The starting design was an antibody Fv that sat across a mostly helical surface of a Campylobacter cell division protein, holding it with the first two heavy-chain CDR loops and all three light-chain ones.

Target sequence: MKTNDEKIAEQDLIYEINILLDAMLLYAGVKRERLADAAQLYIENIDVVLQNSDASGADEVIAVVEFLRSKYAELFENKG

Starting design: VH: QITLKESGPTLVKPTQTLTLTCTFSGFDLDEFRVLLSWIRQPPGKALEWLASIDDRDVKSYNPSLKSRLTVTKDTSKNQVVLTMTNMDPVDTATYYCARLYPSSLDYWGQGTLVTVSS VL: DIQMTQSPSSLSTSVGDRVTITCRASQDVLAFLAWYQQKPGKAPKLLIYDASTLQSGVASRFSGSGSGTDFTFTISSLQPEDVATYFCQQAYSGSQTFGQGTKLEIK

The predicted pose of the binder on its target:
């Protein structure tokens, strides 16, 4: 059974992870108005990408983002 | 059971707009990582991907044909519609709709032959 | 766009022979590569997905291998019902591009 302090610490960590995901996707070029879709697609595609990749550490995140950029290009800003 | 069926005209005159409808059952487009794709095959030739769409309205188009293609959906009817403008005899092909899930085209319609001729 | 180069374009061999078809991607597609069988007048049928995973109901004589850019499809012992055209397809990008196809015939 989790204490009240442990529940609060978990909520703070979940919040930090979510805003880091959002910021990472924005830096990767996701359109701000499509951020929620991109974040959900990131989460939904982690397993299928990593099962088919030998990337480790930060490269795991990069592999998933590059997959999204290739498969869901409409979500990303065009850089001319 | 998962099924897809293409419907629309089988004969189109040059310069006309082709509209094809894919009616599917046994799955919903809002299911996790499901896309509906349109693919064509000229007689005796290779498969050519045209367009795809998912439940988040994320669309992709073949870059060489993008100016002529529009894909839309009506999830209440389990339908996806492909529109292709300015048809030419070289566009004569069998047109398929197929489900991409999660990383392969696992279910295909029977296809519909569209002939573009005067 | 990711180009898929498939070889050979046609192949004629005998029942019982081992058949090998290759597919090369113009850029890394990880393992997002599928193989399809198409018989005349029919829609393609999925045989292998994720480069090496056999689709349910597909005979075990079919197999696939590879990752990244180079992929191989194998029929361990050709059967008469395997006469068809075979296509590879990458599912890494939204473009879903196909190889040119390999027409397989029996001598």
């Amino acid at each position: 059974m989790k204490t009240n302090d442990e529940k609060i610490a978990e909520q703070d960590l979940i919040y930090e992870i979510n805003i880091l995901l959002d910021a990472m996707l924005l830096y990767a070029g996701v359109k701000r108005e499509r951020l929620a879709d991109a974040a959900q697609l990131y989460i939904e595609n982690i397993d299928v990408v990593l099962q088919n990749s030998d990337a480790s550490g930060a490269d795991e995140v990069i592999a998933v983002v590059e997959f999204l950029r290739s498969k869901y290009a409409e979500l990303f800003e065009n850089k001319g | 059971q998962i099924t897809l069926k293409e419907s629309g005209p089988t004969l189109v005159k040059p310069t006309q707009t082709l509209t094809l409808t894919c009616t599917f059952s046994g799955f919903d487009l809002d299911e996790f990582r499901v896309l509906l794709s349109w693919i064509r095959q000229p007689p005796g030739k290779a498969l050519e991907w045209l367009a795809s769409i998912d439940d988040r309205d994320v669309k992709s188009y073949n870059p060489s044909l993008k100016s002529r293609l529009t894909v839309t959906k009506d999830t209440s009817k389990n339908q996806v519609v492909l529109t292709m403008t300015n048809m030419d005899p070289v566009d004569t092909a069998t047109y398929y709709c197929a489900r991409l899930y999660p990383s392969s085209l696992d279910y295909w319609g029977q296809g519909t032959l569209v002939t573009v001729s005067s | 766009d990711i180009q898929m180069t498939q070889s050979p374009s046609s192949l004629s061999t005998s029942v019982g022979d081992r058949v090998t078809i290759t597919c090369r991607a113009s850029q890394d597609v990880l393992a997002f590569l599928a193989w399809y069988q198409q018989k005349p007048g029919k829609a393609p049928k999925l045989l292998i997905y994720d480069a090496s995973t056999l689709q349910s109901g597909v005979a075990s004589r079919f197999s696939g291998s590879g990752s990244g850019t180079d992929f191989t499809f194998t029929i361990s012992s050709l059967q008469p019902e395997d006469v068809a055209t075979y296509f590879c397809q990458q599912a890494y990008s939204g473009s879903q591009t196909f190889g040119q196809g390999t027409k397989l015939e029996i001598k």

Numbering runs sequentially along each chain and follows no antibody scheme. The heavy-chain loops covered target residues from Asp37 to Asn45, a stretch that includes the acidic Glu44, and reached across to Lys71, Tyr72, Glu74 and Leu75. The light-chain loops lay over the target's Val48, Val49, Asn52, Phe67 and Ser70. All structures and outcomes here were computed, so statements about binding describe predicted interface quality, with no experiment behind them.

The first round tried light-chain Phe32Thr in CDR-L1, where the ring rested against target Val48, Val49, Asn52 and Phe67. Computed binding went down, and the variant could not be placed reliably. A small, polar threonine probably left much of this hydrophobic patch uncovered.

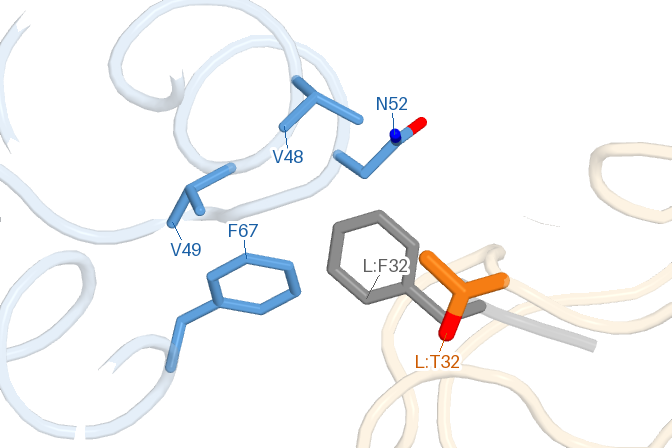
Light-chain Phe32Thr is shown with the old side chain gray, the new one orange, and target Val48, Val49, Asn52 and Phe67 blue. Throughout, dashed lines are the polar contacts of just the one model drawn; the text counts only contacts that most of the models share.

Next came heavy-chain Lys59Tyr, at a CDR-H2 residue that made a backbone hydrogen bond to target Glu74. It scored below the start and gave no dependable pose. A backbone bond does not require lysine, so the loss may have involved removing a positive charge near the glutamate.

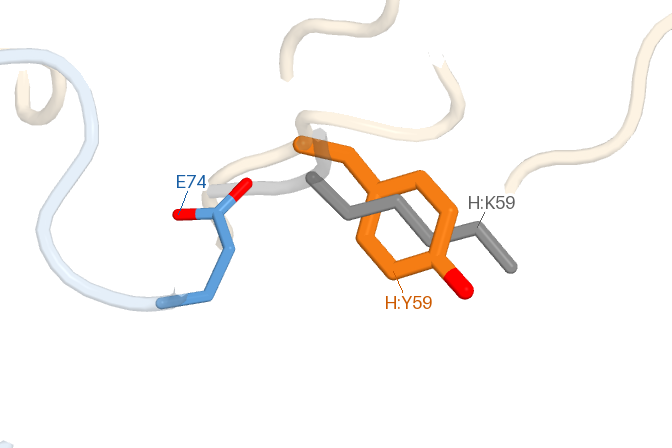
Heavy-chain Lys59Tyr appears beside target Glu74.

Heavy-chain Val58His changed the neighbouring residue, which nestled against target Tyr72 and Leu75. Predicted binding fell, and the docking was uncertain. The larger, more polar imidazole plausibly suited this hydrophobic spot less well than valine.

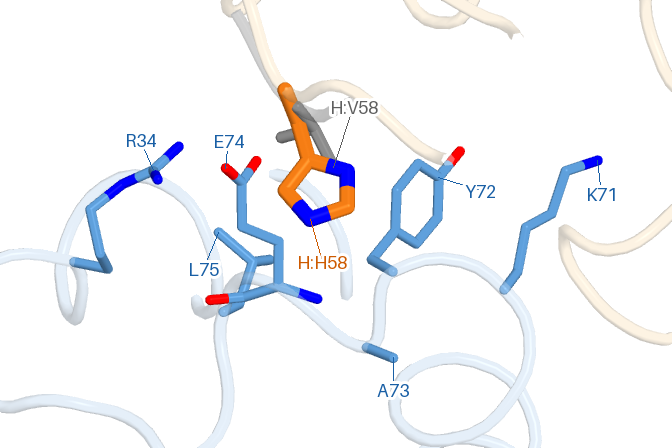
Heavy-chain Val58His is overlaid on the earlier pose near target Tyr72 and Leu75.

The fourth round combined light-chain Asp50Asn/Gly94Lys. Asp50 in CDR-L2 touched target Asn52, while Gly94 in CDR-L3 shared a backbone-to-backbone hydrogen bond with target Ser70. The pair scored below the start, which remained the working design. With both changed together and no trustworthy structure, neither could be singled out.

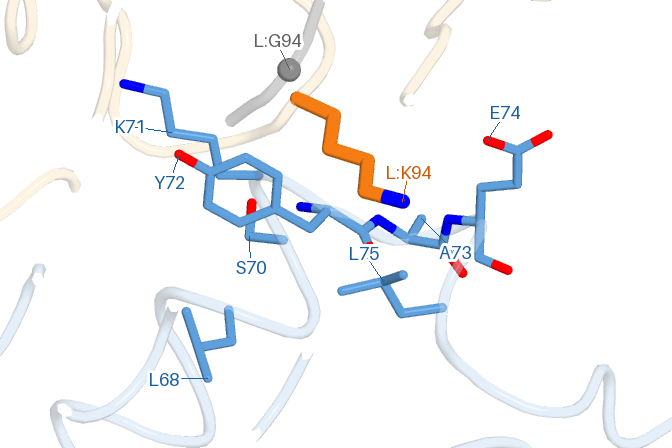
Light-chain Gly94Lys is laid onto the earlier pose beside target Ser70 and Lys71.

Heavy-chain Phe32Ala removed a CDR-H1 ring that leaned on target Glu44. Computed binding went up, and this became the working design. Alanine still touched Glu44, suggesting that a methyl group was enough and that the bulky ring had been an awkward neighbour for a carboxylate.

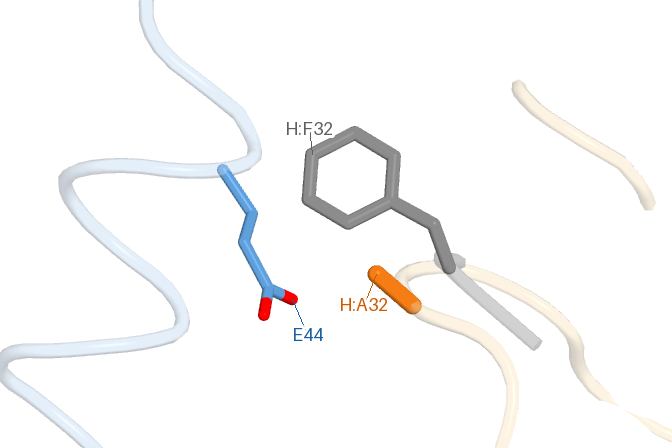
Heavy-chain Phe32Ala is drawn with target Glu44.

The sixth round made heavy-chain Lys59Arg/light-chain Asp50Phe. The lysine had its backbone bond to target Glu74, and the aspartate by now hydrogen-bonded to target Asn52. Predicted binding dropped steeply, leaving no credible pose. Phenylalanine cannot reproduce the aspartate's side-chain hydrogen bonding, a possible cause, although the arginine may also have contributed.

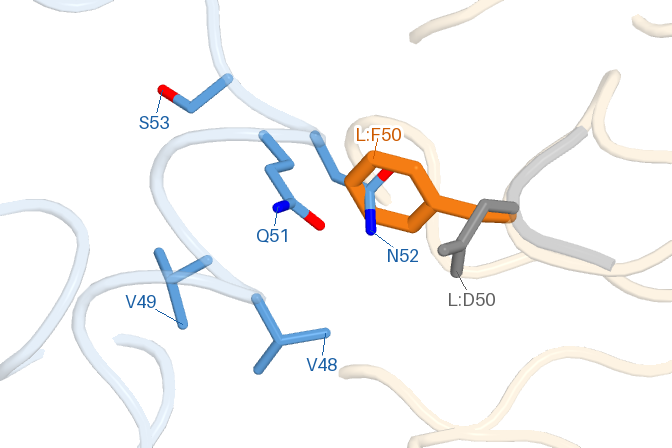
Light-chain Asp50Phe is superimposed on the earlier pose near target Gln51, Asn52 and Ser53.

Heavy-chain Arg56Phe/light-chain Phe32Leu followed. The CDR-H2 arginine lay along target Asp37, Gln40 and Leu41, with a salt bridge to Glu44, a hydrogen bond to Gln40 and a backbone bond to Arg34. The light-chain ring covered the target's Val48, Val49 and Phe67 patch. This variant scored far below the working design, and its placement was unresolved. Losing the salt bridge, the aromatic cover or both could have been responsible.

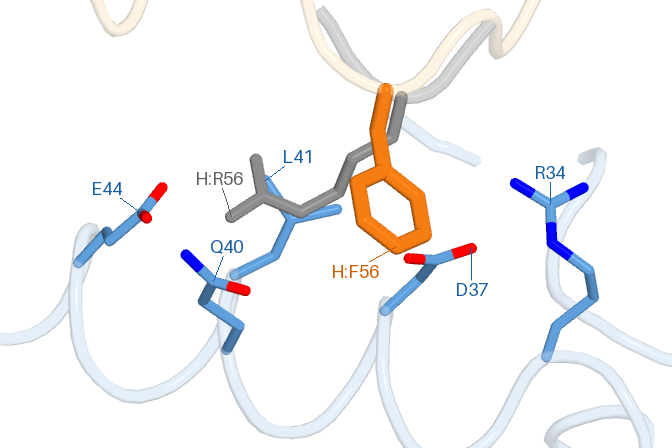
Heavy-chain Arg56Phe is set on the earlier pose among target Arg34, Asp37, Gln40, Leu41 and Glu44.

The eighth round tried heavy-chain Asp55Lys/Arg56Phe, replacing the same arginine along with an aspartate that had no steady target contact. Computed binding rose sharply, and both substitutions were carried forward. Lys55 took over the salt bridge to target Glu44, while Phe56 kept the backbone bond to Arg34 and the packing against Asp37, Gln40 and Leu41. Elsewhere, heavy-chain Leu35 shifted from target Lys71 to Tyr72, and light-chain Ala91 gained a backbone bond to Lys71. The pair apparently divided the arginine's jobs, one supplying charge and the other surface, while removing an acid near an acidic helix. Neither was tested alone.

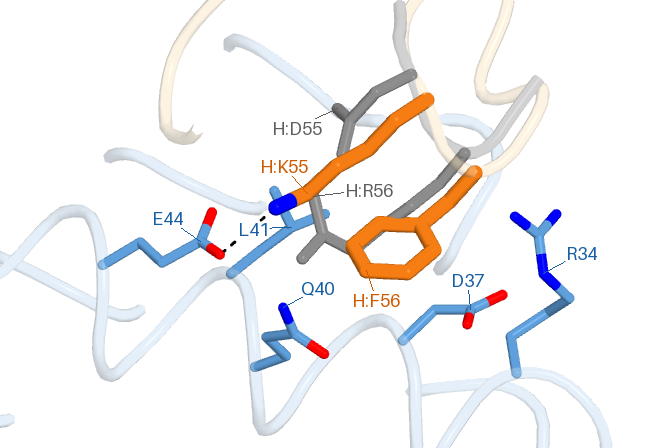
Heavy-chain Asp55Lys/Arg56Phe is shown with target Arg34, Asp37, Gln40, Leu41 and Glu44.

Light-chain Ser93Arg replaced a small CDR-L3 residue lying against target Ser70. The result was a large fall in predicted binding. No reliable structure emerged, but arginine may have been too long for the space, or repelled by the target's nearby Arg69 and Lys71.

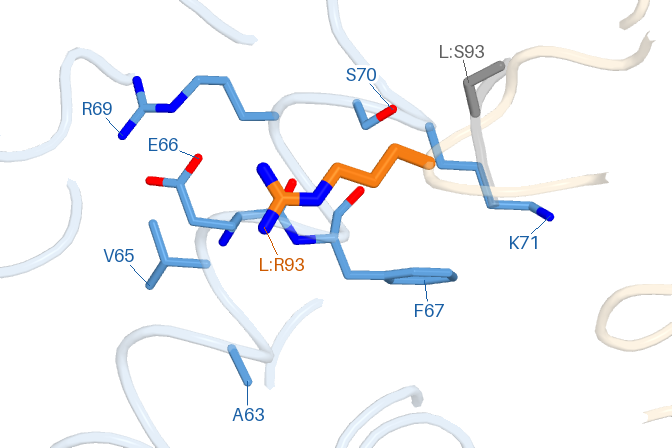
Light-chain Ser93Arg is overlaid on the earlier pose near target Arg69, Ser70 and Lys71.

In the same loop, light-chain Gln96Asp altered a residue with no persistent contact with the target. It scored above the working design and was kept. The aspartate formed a salt bridge with target Lys71, and light-chain Ser93 added a backbone hydrogen bond to that lysine. Giving its positive charge a partner was the likely benefit.

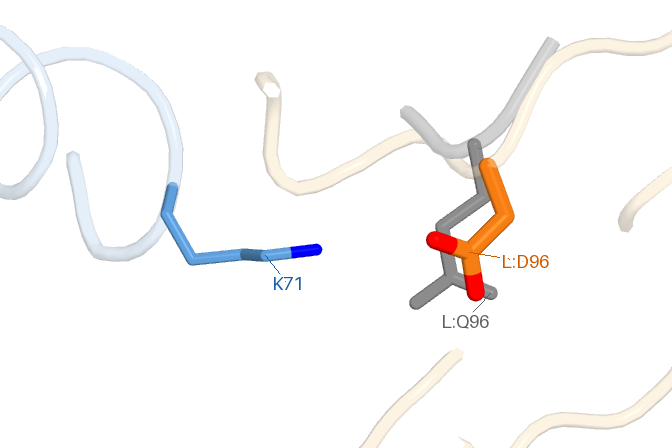
Light-chain Gln96Asp appears with target Lys71.

Light-chain Tyr92Phe took the hydroxyl off a ring that lay on target Phe67 and Ser70. Computed binding was essentially unchanged, so tyrosine stayed. Phenylalanine made the same contacts, implying that the hydroxyl added little.

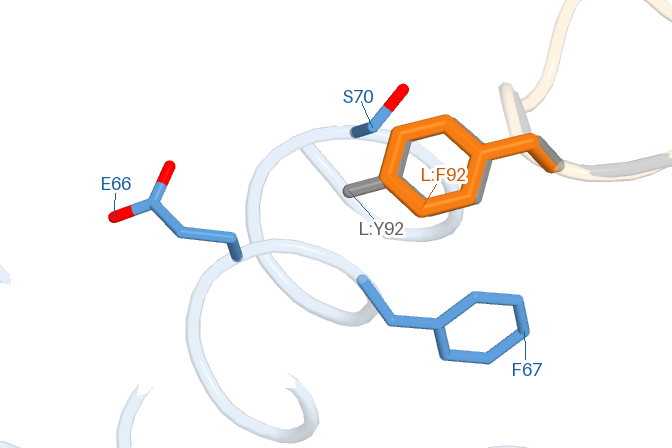
Light-chain Tyr92Phe is drawn beside target Glu66, Phe67 and Ser70.

The twelfth round moved to CDR-H3 with heavy-chain Leu100Glu, where leucine only grazed target Lys71. The variant scored about level with the working design and was not retained. Glutamate made a salt bridge to Lys71, while heavy-chain Leu35 lost contact with target Tyr72. With light-chain Asp96 already pairing that lysine, another acid perhaps had little to offer.

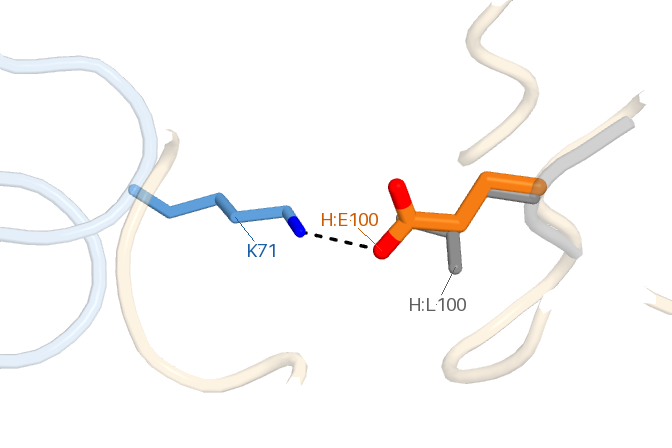
Heavy-chain Leu100Glu is shown next to target Lys71.

Heavy-chain Asp54Phe/light-chain Tyr92Ser changed an aspartate that touched target Tyr72, together with the ring over target Phe67 and Ser70. Predicted binding went far down, and the complex had no well-defined pose. Crowding at the first site and lost packing at the second were both plausible.

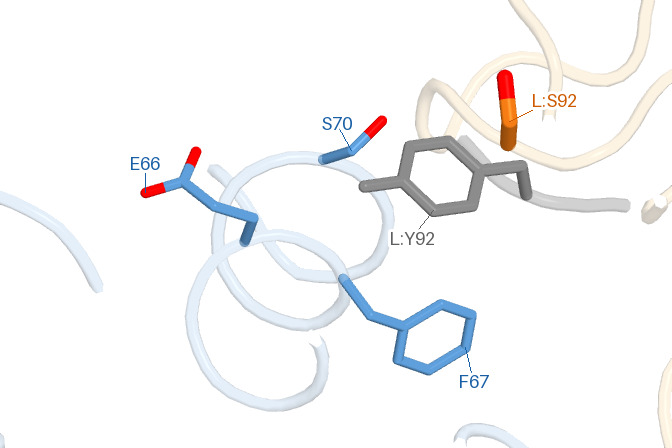
Light-chain Tyr92Ser is laid onto the earlier pose by target Glu66, Phe67 and Ser70.

Light-chain Tyr92Ser was then tried alone, removing the same ring. It scored below the working design, though less severely than the pair. Serine made a backbone hydrogen bond to target Ser70, and heavy-chain Pro102 met target Val48, but the ring's packing was gone. Since phenylalanine had been tolerated, the ring seemed to be what counted, and heavy-chain Asp54Phe had probably added to the previous loss.

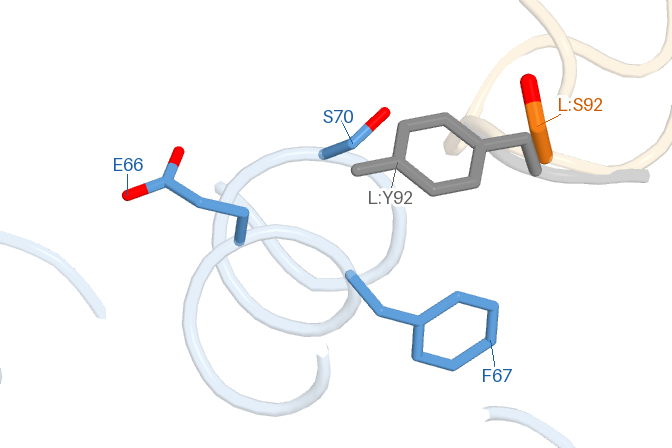
Light-chain Tyr92Ser appears with target Glu66, Phe67 and Ser70.

Light-chain Gly94Tyr put a large side chain on the residue whose backbone bonded to that of target Ser70. Computed binding hardly moved, and glycine remained. Tyrosine preserved the bond and reached target Lys71, but heavy-chain Asp54 and light-chain Ser93 lost their packing on target Tyr72 and Ser70, respectively. Gains and losses may have cancelled.

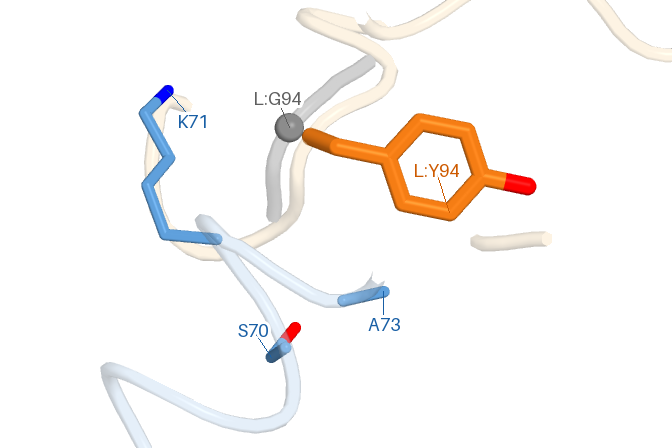
Light-chain Gly94Tyr is drawn with target Ser70, Lys71 and Ala73.

Light-chain Leu30Arg replaced a CDR-L1 leucine that just brushed target Asn52 and Ser53. It scored on a par with the working design and was set aside. Arginine lay against target Ala63 and hydrogen-bonded to its backbone. Meanwhile light-chain Asp50 switched its hydrogen bond to target Gln51, and both it and light-chain Phe32 let go of Asn52. This looked like an even trade of contacts.

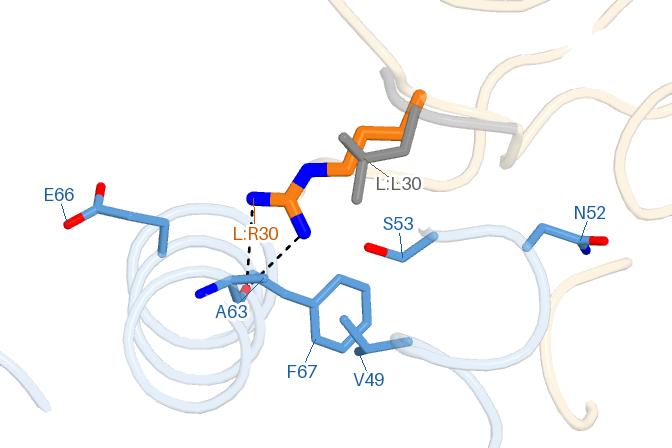
Light-chain Leu30Arg is shown near target Asn52, Ser53 and Ala63.

Light-chain Gly94Ala added a methyl group to the glycine paired with target Ser70. Predicted binding held steady, and the working design stood. Like tyrosine, alanine kept the backbone bond and touched target Lys71, suggesting that this position contributed mainly through its main chain.

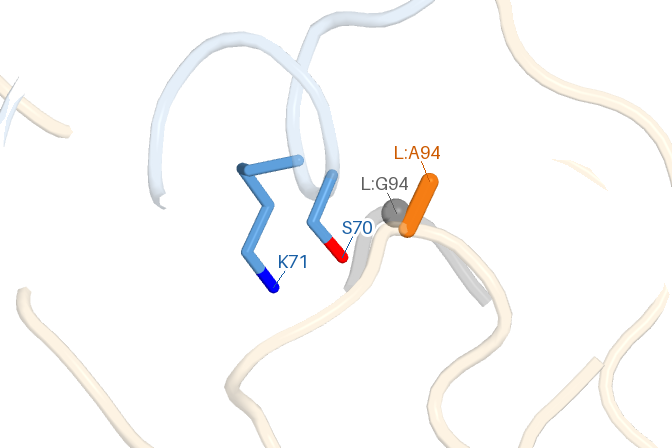
Light-chain Gly94Ala appears beside target Ser70 and Lys71.

The best design overall was therefore the one from the tenth round, carrying heavy-chain Phe32Ala/Asp55Lys/Arg56Phe and light-chain Gln96Asp. It scored far above the start, and its interface was predicted with confidence.

Final design: VH: QITLKESGPTLVKPTQTLTLTCTFSGFDLDEARVLLSWIRQPPGKALEWLASIDKFDVKSYNPSLKSRLTVTKDTSKNQVVLTMTNMDPVDTATYYCARLYPSSLDYWGQGTLVTVSS VL: DIQMTQSPSSLSTSVGDRVTITCRASQDVLAFLAWYQQKPGKAPKLLIYDASTLQSGVASRFSGSGSGTDFTFTISSLQPEDVATYFCQQAYSGSDTFGQGTKLEIK

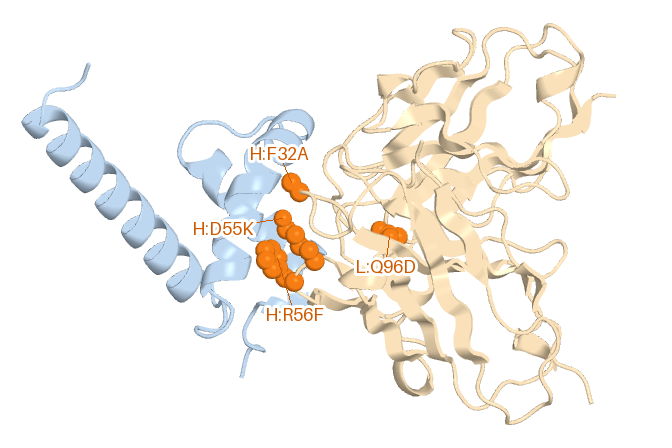
The whole final complex is shown with the target pale blue, the binder pale orange and the side chains that differ from the start as orange spheres.

Taken together, the predictions favored a countercharge for each of two target residues: lysine at heavy-chain 55 for Glu44, and aspartate at light-chain 96 for Lys71. They favored a small residue at heavy-chain 32 and, in company with that new lysine, phenylalanine at heavy-chain 56 against target Asp37, Gln40 and Leu41. The target's hydrophobic surfaces were best served by aromatic rings at light-chain 32 and 92, around Phe67, and by valine at heavy-chain 58, against Tyr72 and Leu75.

The predictions also favored keeping heavy-chain Lys59 and the small light-chain Ser93 and, on the weaker evidence of paired substitutions, heavy-chain Asp54 and light-chain Asp50. The changes to avoid were small polar replacements for the light-chain rings, histidine at heavy-chain 58, tyrosine at heavy-chain 59 and arginine at light-chain 93. A second acid for target Lys71, or extra contacts from light-chain 30 or 94, brought no clear gain in computed binding.